Student: How does a binder grip a surface that mixes acidic side chains, which are costly to strip of water, with leucines, a histidine and exposed backbone? That is the problem at this site on an ABC transporter substrate-binding protein from Hyphomicrobiales.

The target sequence is: MLISQARAANTPGQQAENAPKPIASGDALRIAMPVFASNPFFPADGSGDNGIDMELAHGIAAALGVEPVFDRSAATFDDIVRQVSSGQADMAIGKLSRTLQRGRSIIYSRPYAMLRQGLIANRLNLARIAQGKPPEQIVRDFSGDLGVIEGSSFATYAATTFPHAQIHRLASWDLIIDAIRNGTIDMAYRDDFEIKKLMVDDPSMTVVARSITLTDKVDTIAVGVRPDNPHLAAFVDLYLDLARGQQILNTDEIIARYRLGSKA

The starting nanobody is: EVQLVESGGGQVETGGSLRLSCQASGSTDSIIGMAWFRQRPGKEREFVATIFADSGTTTYGSSVKGRFTISRDNAKSTVYLQMNSLKPEDTAVYYCYALTRVSKSWGQGTQVTVSS

Here is the predicted structure of the unmutated complex.
Amino acid sequence: MLISQARAANTPGQQAENAPKPIASGDALRIAMPVFASNPFFPADGSGDNGIDMELAHGIAAALGVEPVFDRSAATFDDIVRQVSSGQADMAIGKLSRTLQRGRSIIYSRPYAMLRQGLIANRLNLARIAQGKPPEQIVRDFSGDLGVIEGSSFATYAATTFPHAQIHRLASWDLIIDAIRNGTIDMAYRDDFEIKKLMVDDPSMTVVARSITLTDKVDTIAVGVRPDNPHLAAFVDLYLDLARGQQILNTDEIIARYRLGSKA
Amino acid sequence: EVQLVESGGGQVETGGSLRLSCQASGSTDSIIGMAWFRQRPGKEREFVATIFADSGTTTYGSSVKGRFTISRDNAKSTVYLQMNSLKPEDTAVYYCYALTRVSKSWGQGTQVTVSS
Repeated sequence: MLISQARAANTPGQQAENAPKPIASGDALRIAMPVFASNPFFPADGSGDNGIDMELAHGIAAALGVEPVFDRSAATFDDIVRQVSSGQADMAIGKLSRTLQRGRSIIYSRPYAMLRQGLIANRLNLARIAQGKPPEQIVRDFSGDLGVIEGSSFATYAATTFPHAQIHRLASWDLIIDAIRNGTIDMAYRDDFEIKKLMVDDPSMTVVARSITLTDKVDTIAVGVRPDNPHLAAFVDLYLDLARGQQILNTDEIIARYRLGSKA
Repeated sequence: EVQLVESGGGQVETGGSLRLSCQASGSTDSIIGMAWFRQRPGKEREFVATIFADSGTTTYGSSVKGRFTISRDNAKSTVYLQMNSLKPEDTAVYYCYALTRVSKSWGQGTQVTVSS
């Protein structure tokens, strides 16, 4: 069956221009994924192919009968959005949060993970700021220094959620956590999974820092698809429904997987 | 990449004053904030004061609040720590620290000794 107008170059007629575009061309599915690690979602570039997002990428490609080709050049989460919106990649898979801002330029799949939003705060700085107030008042009134990862959904959320905060955009989570530990930044804003992962990796962190979960705020994770290929986006939704049992992973399930990978 | 050169350490009597300086060089436009830390004998390094480049906002550790003042001179890429009403407990190695969007840098430290 002919699906492409490539064989019909210079051929007059409506039929070649009206033919459905193939879901993937050239027997490859181009996937944008950040260069850094976010285990258990994806490993660092060059350190293997294990993880929730790797399994998803391979599964979608196999279901389409094509090979996954990873572009790991992006330094930030926003970079993989740009790669997909420009057509440099067919989809973005990399613990990508759904936001309306990003949704103006890409098509999101339905979510495959649902996390809560959270804070981690230096205990001494928090004691000065809180003055005995409950956590919800601290969030509402906070005017101190807040760390977020540059190019992340949390950088976007911060402007609305903390309208009085001094927002500091840093390139890595490790740098932000260093600043929390030594007290140069008061709080950091991220999903509850990453904060729990930090406590699993370094239990001594609880001595100097406290976590706060914002139970009324979510962070949903989905596949981003290039805007000119809605058929691919619909296929990803079908794949998630049929191959993944319609499950949306939560923080506890992802932490459990992380702990099993850490034992190996 | 930011390099930090500290000066102004030394010996002073209880109740006296010292002014520490930290000259930043290299990618100084990338600095988000600068800070002073100290390591007292037998103790872990502790936060003293921070000043942020954009807002000018300052924060102080509880043990130095009211006695120490952090300030900066953007024209010279220099941060100062004015230390007044010094106590023997302020005896420490004082470290300059710079935070950029992508990195952190430490100075080599300067000794402050407060004699009784």

Tutor: The site spans strand, loop and helix, so shape matters alongside charge. All structures and binding effects here are computed estimates, untested by experiment. Numbering is sequential along each chain, with no antibody scheme, and substitutions always refer to the nanobody.

Student: In CDR2, Phe52 packs against target Asp145 and His168, while Thr59 grazes target Arg128. How does p.Phe52Leu + p.Thr59Ile rate for affinity?

Tutor: Strongly negative, by prediction. No reliable bound arrangement emerges. Leucine may be a poor replacement for a flat ring, though the two substitutions cannot be separated. The starting design remains the current lead.

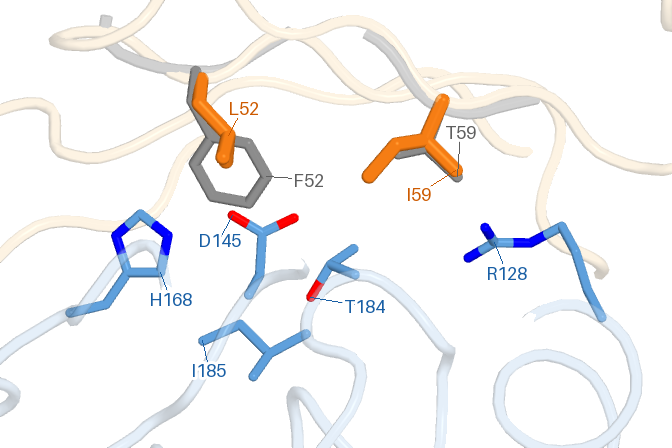
Close-up of p.Phe52Leu + p.Thr59Ile overlaid on the earlier pose near target Arg128, Asp145 and His168, with old side chains gray, new ones orange and target residues blue. Here and below, any dashes link polar atoms that lie close in one sampled model; some don't hold up in repeat predictions, and the text doesn't count them.

Student: Ile32 in CDR1 rests on target His168. Arg101 in CDR3 forms a salt bridge with target Glu150 and a backbone-to-backbone hydrogen bond with target Ala171. Which binds more strongly, p.Ile32Glu + p.Arg101Lys or the current lead?

Tutor: The lead, by a wide predicted margin. The variant has no dependable placement. Burying a carboxylate where isoleucine sat could be costly, but lysine may share the blame.

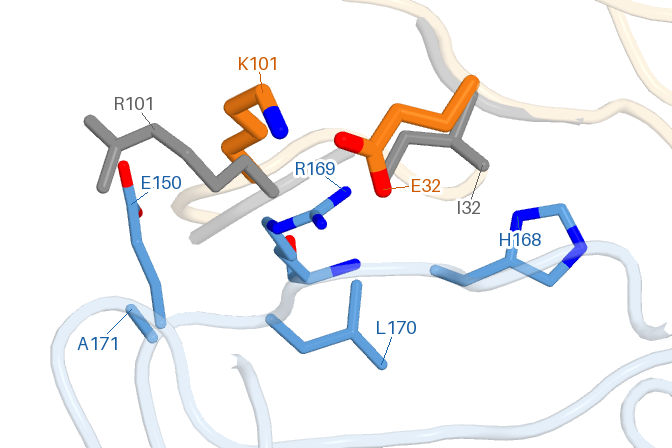
p.Ile32Glu + p.Arg101Lys overlaid on the earlier pose near target Glu150, His168 and Ala171.

Student: Ile32 lies against target His168, and Ser55 in CDR2 only brushes target Gln166. Would p.Ile32His + p.Ser55Arg be worth keeping?

Tutor: Yes, predicted binding improves, and this becomes the current lead. His32 packs on target His168 and hydrogen-bonds to it, Arg55 does both with target Gln166, and the binder's Leu99 gains contact with target Leu170. Adding polar partners while preserving packing probably helps, although neither substitution earns the credit alone.

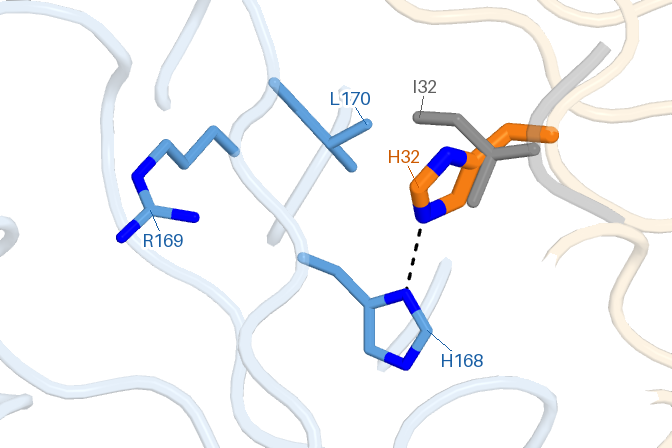
p.Ile32His beside target His168, Arg169 and Leu170.

Student: Phe52 covers target Asp145 and His168. Lys104 in CDR3 packs on target Leu175 and Asp178, forming a salt bridge with the latter. Does p.Phe52Ile + p.Lys104Arg gain or lose affinity?

Tutor: It is predicted to lose a great deal. Ile52 trades target His168 for Thr184. Arg104 keeps lysine's contacts and adds a hydrogen bond to the target backbone at Asp174, and Arg55 switches its bonding from target Gln166 to Asp145 and the Ser143 backbone. However, the binder's Phe37 leaves target Thr184, and Leu99 leaves target Leu170. The new polar bonds apparently cannot compensate for the disturbed packing.

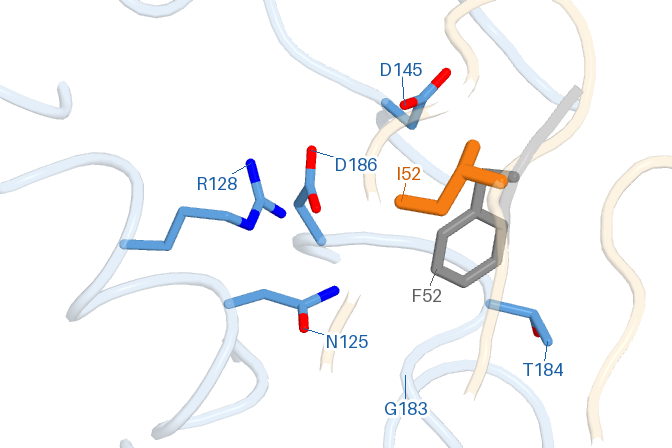
p.Phe52Ile near target Asp145, Gly183 and Thr184, with the earlier binder overlaid on the new pose.

Student: Leu99 in CDR3 sits against target Leu170 and Leu175. Is p.Leu99Asp a gain-of-binding variant?

Tutor: No, the predicted loss is large, with no convincing complex. Aspartate would put a charge against two hydrocarbon side chains, probably shedding water without finding a partner.

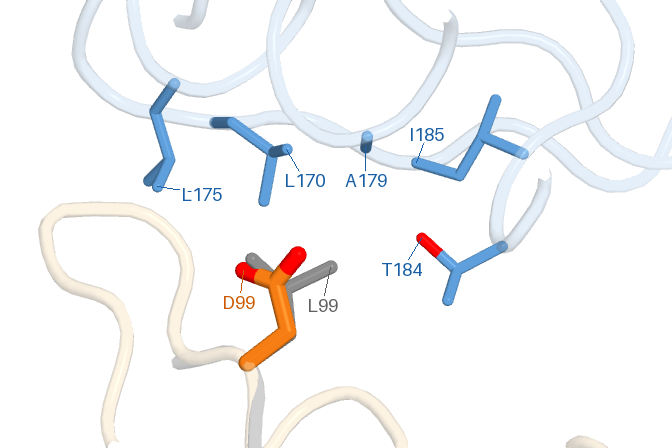
p.Leu99Asp overlaid on the earlier pose near target Leu170 and Leu175.

Student: Given the packing of Phe52 on target Asp145 and His168, how does p.Phe52His rate?

Tutor: Very negative, most likely. His52 hydrogen-bonds to target Asp145 and the Gly183 backbone and touches Thr184, but no longer covers His168. The binder's CDR3 also loses packing, Leu99 with target Leu175 and Val102 with target Ala171. A smaller, polar ring seems to seat the nanobody differently.

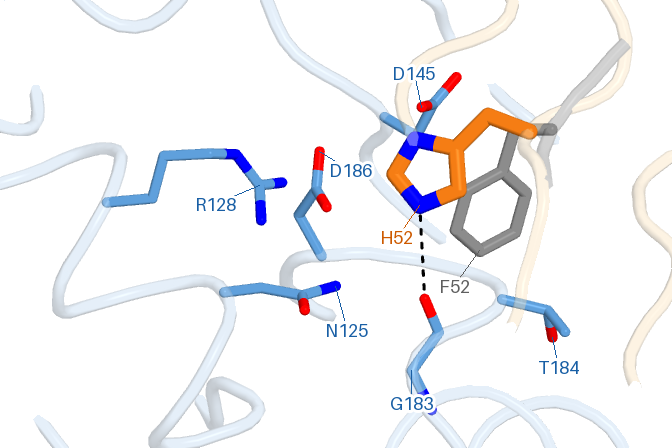
p.Phe52His near target Asp145, Gly183 and Thr184, with the earlier binder overlaid on the new pose.

Student: Arg55 packs on and hydrogen-bonds to target Gln166, while Ser103 in CDR3 skims target Leu175. How does p.Arg55Lys + p.Ser103Asp rank against the current lead?

Tutor: The variant appears stronger in the models and takes over as lead. Lys55 keeps the hydrogen bond without the packing, and Asp103 still only skims the leucine. These contacts do not explain the gain.

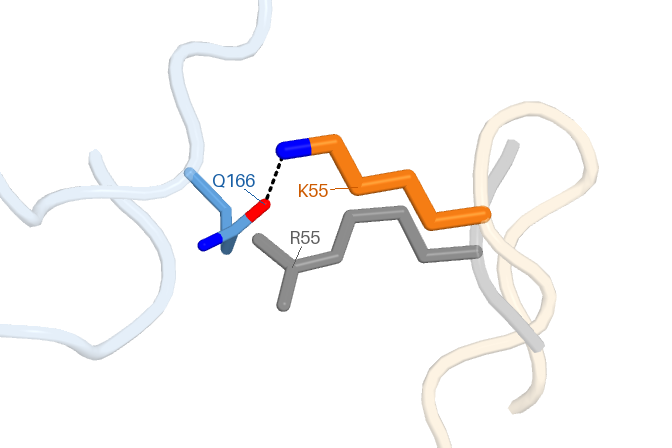
p.Arg55Lys beside target Gln166.

Student: Tyr97, at the base of CDR3, hydrogen-bonds to target Asn182 and packs on target Thr184. Would p.Tyr97Pro be worth adopting?

Tutor: No, expected binding falls steeply, and no trustworthy pose is found. Proline offers neither the aromatic face nor the hydroxyl, and it may also distort the strand supporting CDR3.

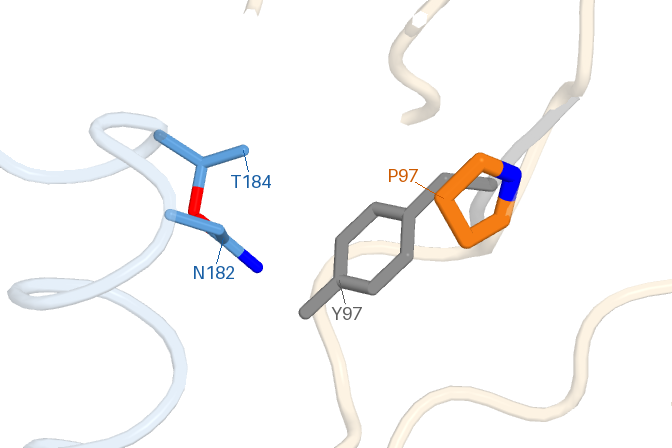
p.Tyr97Pro overlaid on the earlier pose near target Asn182 and Thr184.

Student: Arg101 pairs with target Glu150 and the Ala171 backbone, and its neighbor Val102 packs on that alanine. Does p.Arg101Lys + p.Val102Trp gain or lose affinity?

Tutor: It loses predicted affinity, though less drastically than the earlier losses. Lys101 preserves the salt bridge and backbone bond and adds packing on target Leu170 and Ala171, while Trp102 still touches the alanine. Lysine can evidently make these interactions, so the contacts leave the decline unexplained.

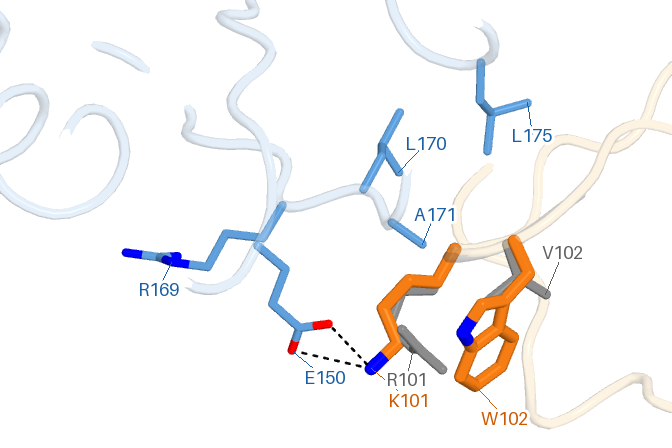
p.Arg101Lys + p.Val102Trp near target Glu150, Leu170 and Ala171.

Student: Asp103 makes only glancing contact with target Leu175. Should p.Asp103Trp count as a gain of binding?

Tutor: No, it is predicted to bind far more weakly, without a credible pose. A nearby leucine does not guarantee room for an indole. Since serine and aspartate both fit, the loop may need a small polar residue here.

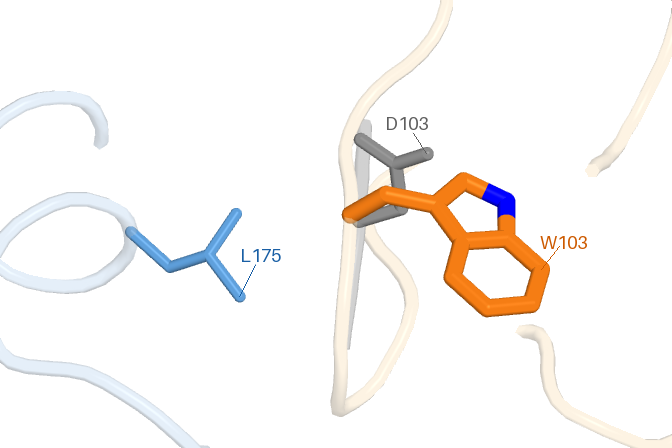
p.Asp103Trp beside target Leu175.

Student: In CDR3, Thr100 lightly touches target Leu170 and Leu175, and Val102 rests on target Ala171. How does p.Thr100Ala + p.Val102Leu rate?

Tutor: Heavily negative in the predictions, which settle on no clear complex. Both original residues branch at the beta carbon and may help shape the loop. Size at 102 alone is an unlikely explanation, since the variant with tryptophan there still docks.

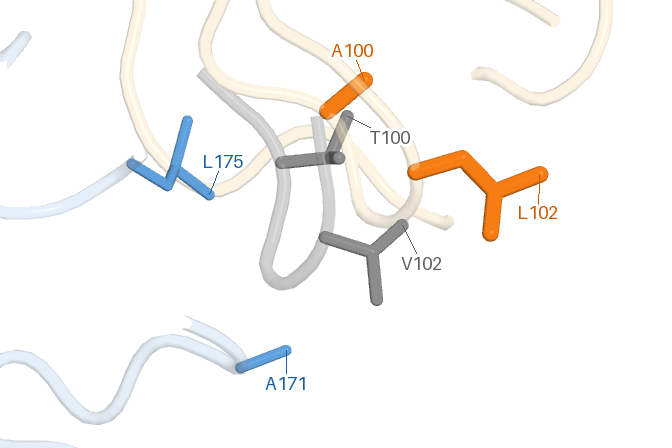
p.Thr100Ala + p.Val102Leu overlaid on the earlier pose near target Ala171 and Leu175.

Student: Leu99 contacts target Leu170 and Leu175, and Arg101 holds target Glu150 and Ala171. Which is stronger, p.Leu99Tyr + p.Arg101Lys or the current lead?

Tutor: The lead is predicted to be much stronger, and the variant cannot be placed with confidence. Lys101 keeps its partners in another design, so suspicion falls on tyrosine crowding the target leucines, although it is not tried alone.

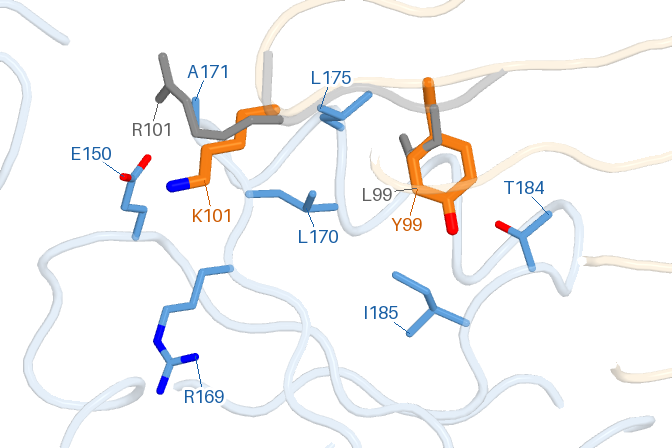
p.Leu99Tyr + p.Arg101Lys overlaid on the earlier pose near target Glu150, Leu170 and Leu175.

Student: Thr57 in CDR2 has no consistent contact with the target. Would p.Thr57His be worth keeping?

Tutor: Yes, modeled binding improves, making this the current lead. His57 hydrogen-bonds to target Asp145, and as the only substitution it can take the credit. Histidine also reaches that aspartate from position 52, but here it does so while Phe52 stays in place, which probably explains the difference.

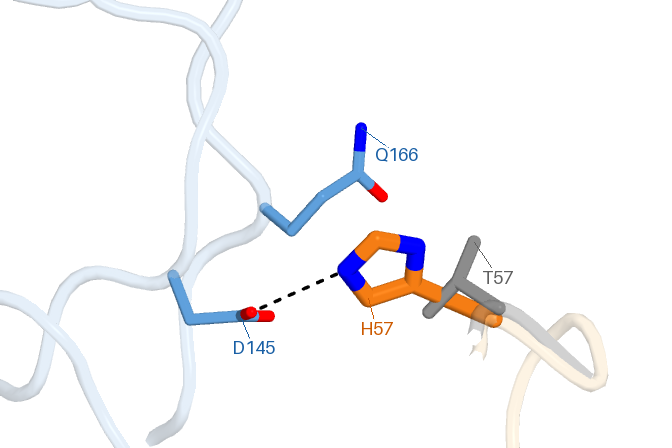
p.Thr57His near target Asp145 and Gln166.

Student: In this lead, Lys55 has no steady partner, while Tyr97 still engages target Asn182 and Thr184. Does p.Lys55His + p.Tyr97Ser gain or lose affinity?

Tutor: It loses substantially, according to the prediction. His55 just grazes target Gln166, Ser97 makes no lasting contact, and the binder's Lys104 stops packing on target Leu175. Losing tyrosine is the likelier cause, consistent with the proline result: serine has a hydroxyl but lacks the ring and the reach.

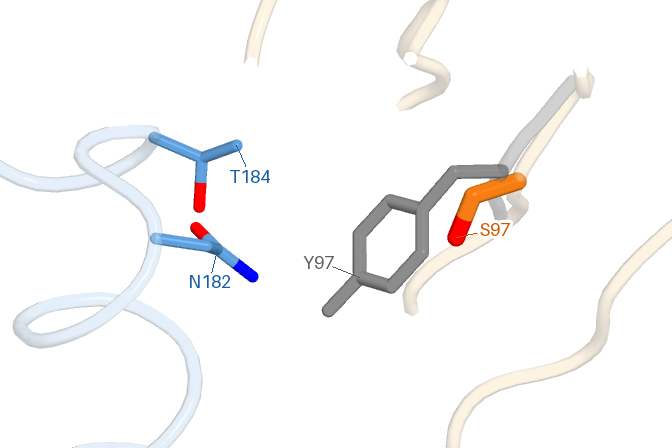
p.Tyr97Ser near target Asn182 and Thr184.

Student: Lys104 lies along target Leu175 and forms a salt bridge with target Asp178. Is p.Lys104Trp a gain-of-binding variant?

Tutor: No, computed binding drops sharply, with no reliable docking. Lysine suits this helix by offering hydrocarbon to the leucine and a positive tip to the aspartate. Tryptophan gives up the charge and may be too broad.

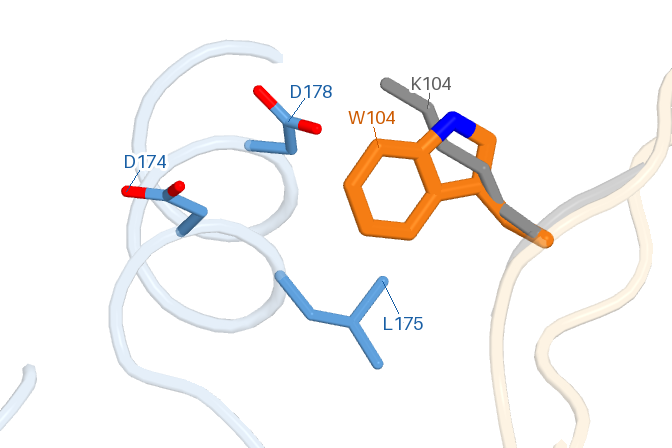
p.Lys104Trp overlaid on the earlier pose near target Asp174, Leu175 and Asp178.

Student: Phe52 still packs on target Asp145 and His168. How does p.Phe52Glu rate?

Tutor: Strongly negative, most likely, as no well-defined complex forms. Glutamate removes the ring and brings a negative charge toward the target aspartate, where repulsion is plausible.

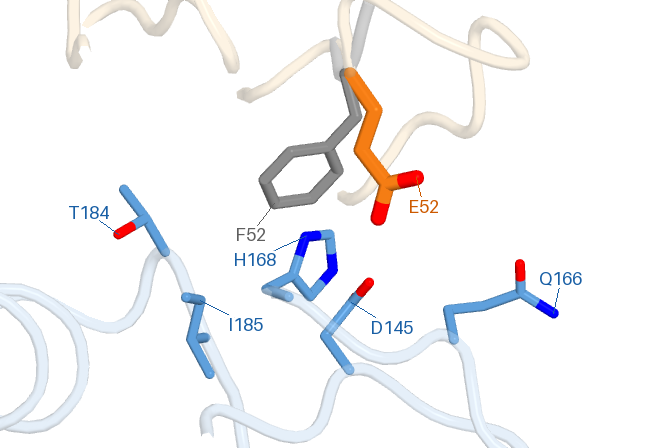
p.Phe52Glu overlaid on the earlier pose near target Asp145 and His168.

Student: Which design is best overall?

Tutor: The one carrying p.Ile32His + p.Ser55Lys + p.Thr57His + p.Ser103Asp. It is predicted to bind far better than the starting nanobody, with a confidently modeled interface.

Its sequence is: EVQLVESGGGQVETGGSLRLSCQASGSTDSIHGMAWFRQRPGKEREFVATIFADKGHTTYGSSVKGRFTISRDNAKSTVYLQMNSLKPEDTAVYYCYALTRVDKSWGQGTQVTVSS

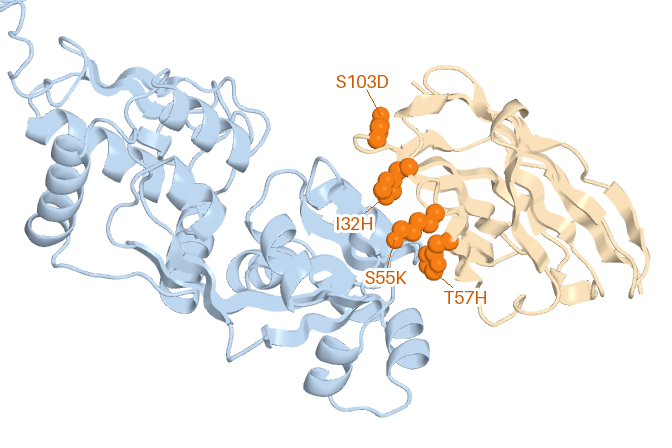
The whole final complex, with the target pale blue, the binder pale orange and side chains that differ from the start as orange spheres.

Student: So what does this target want from a binder?

Tutor: The predictions favor well-fitted packing with polar partners around it. On the binder, keep Phe52 against target Asp145 and His168, Leu99 against target Leu170 and Leu175, and Tyr97 against target Asn182 and Thr184. Framework Phe37 and Phe47 also pack around that threonine, although neither is varied.

Around these, the models favor Arg101 and Lys104 opposite target Glu150 and Asp178, with the backbone of binder residue 101 bonded to target Ala171. Histidines at binder positions 32 and 57 supply hydrogen bonds to target His168 and Asp145, and the evidence is cleanest for 57. Lys55 and Asp103 come as a pair whose benefit is unexplained.

They disfavor acids at binder positions 52 and 99, tryptophan at 103 or 104, and replacing the rings at 52 or 97. Even mild-looking changes around Thr100 and Val102 deserve caution. Above all, they favor adding a hydrogen bond where it leaves the existing packing intact.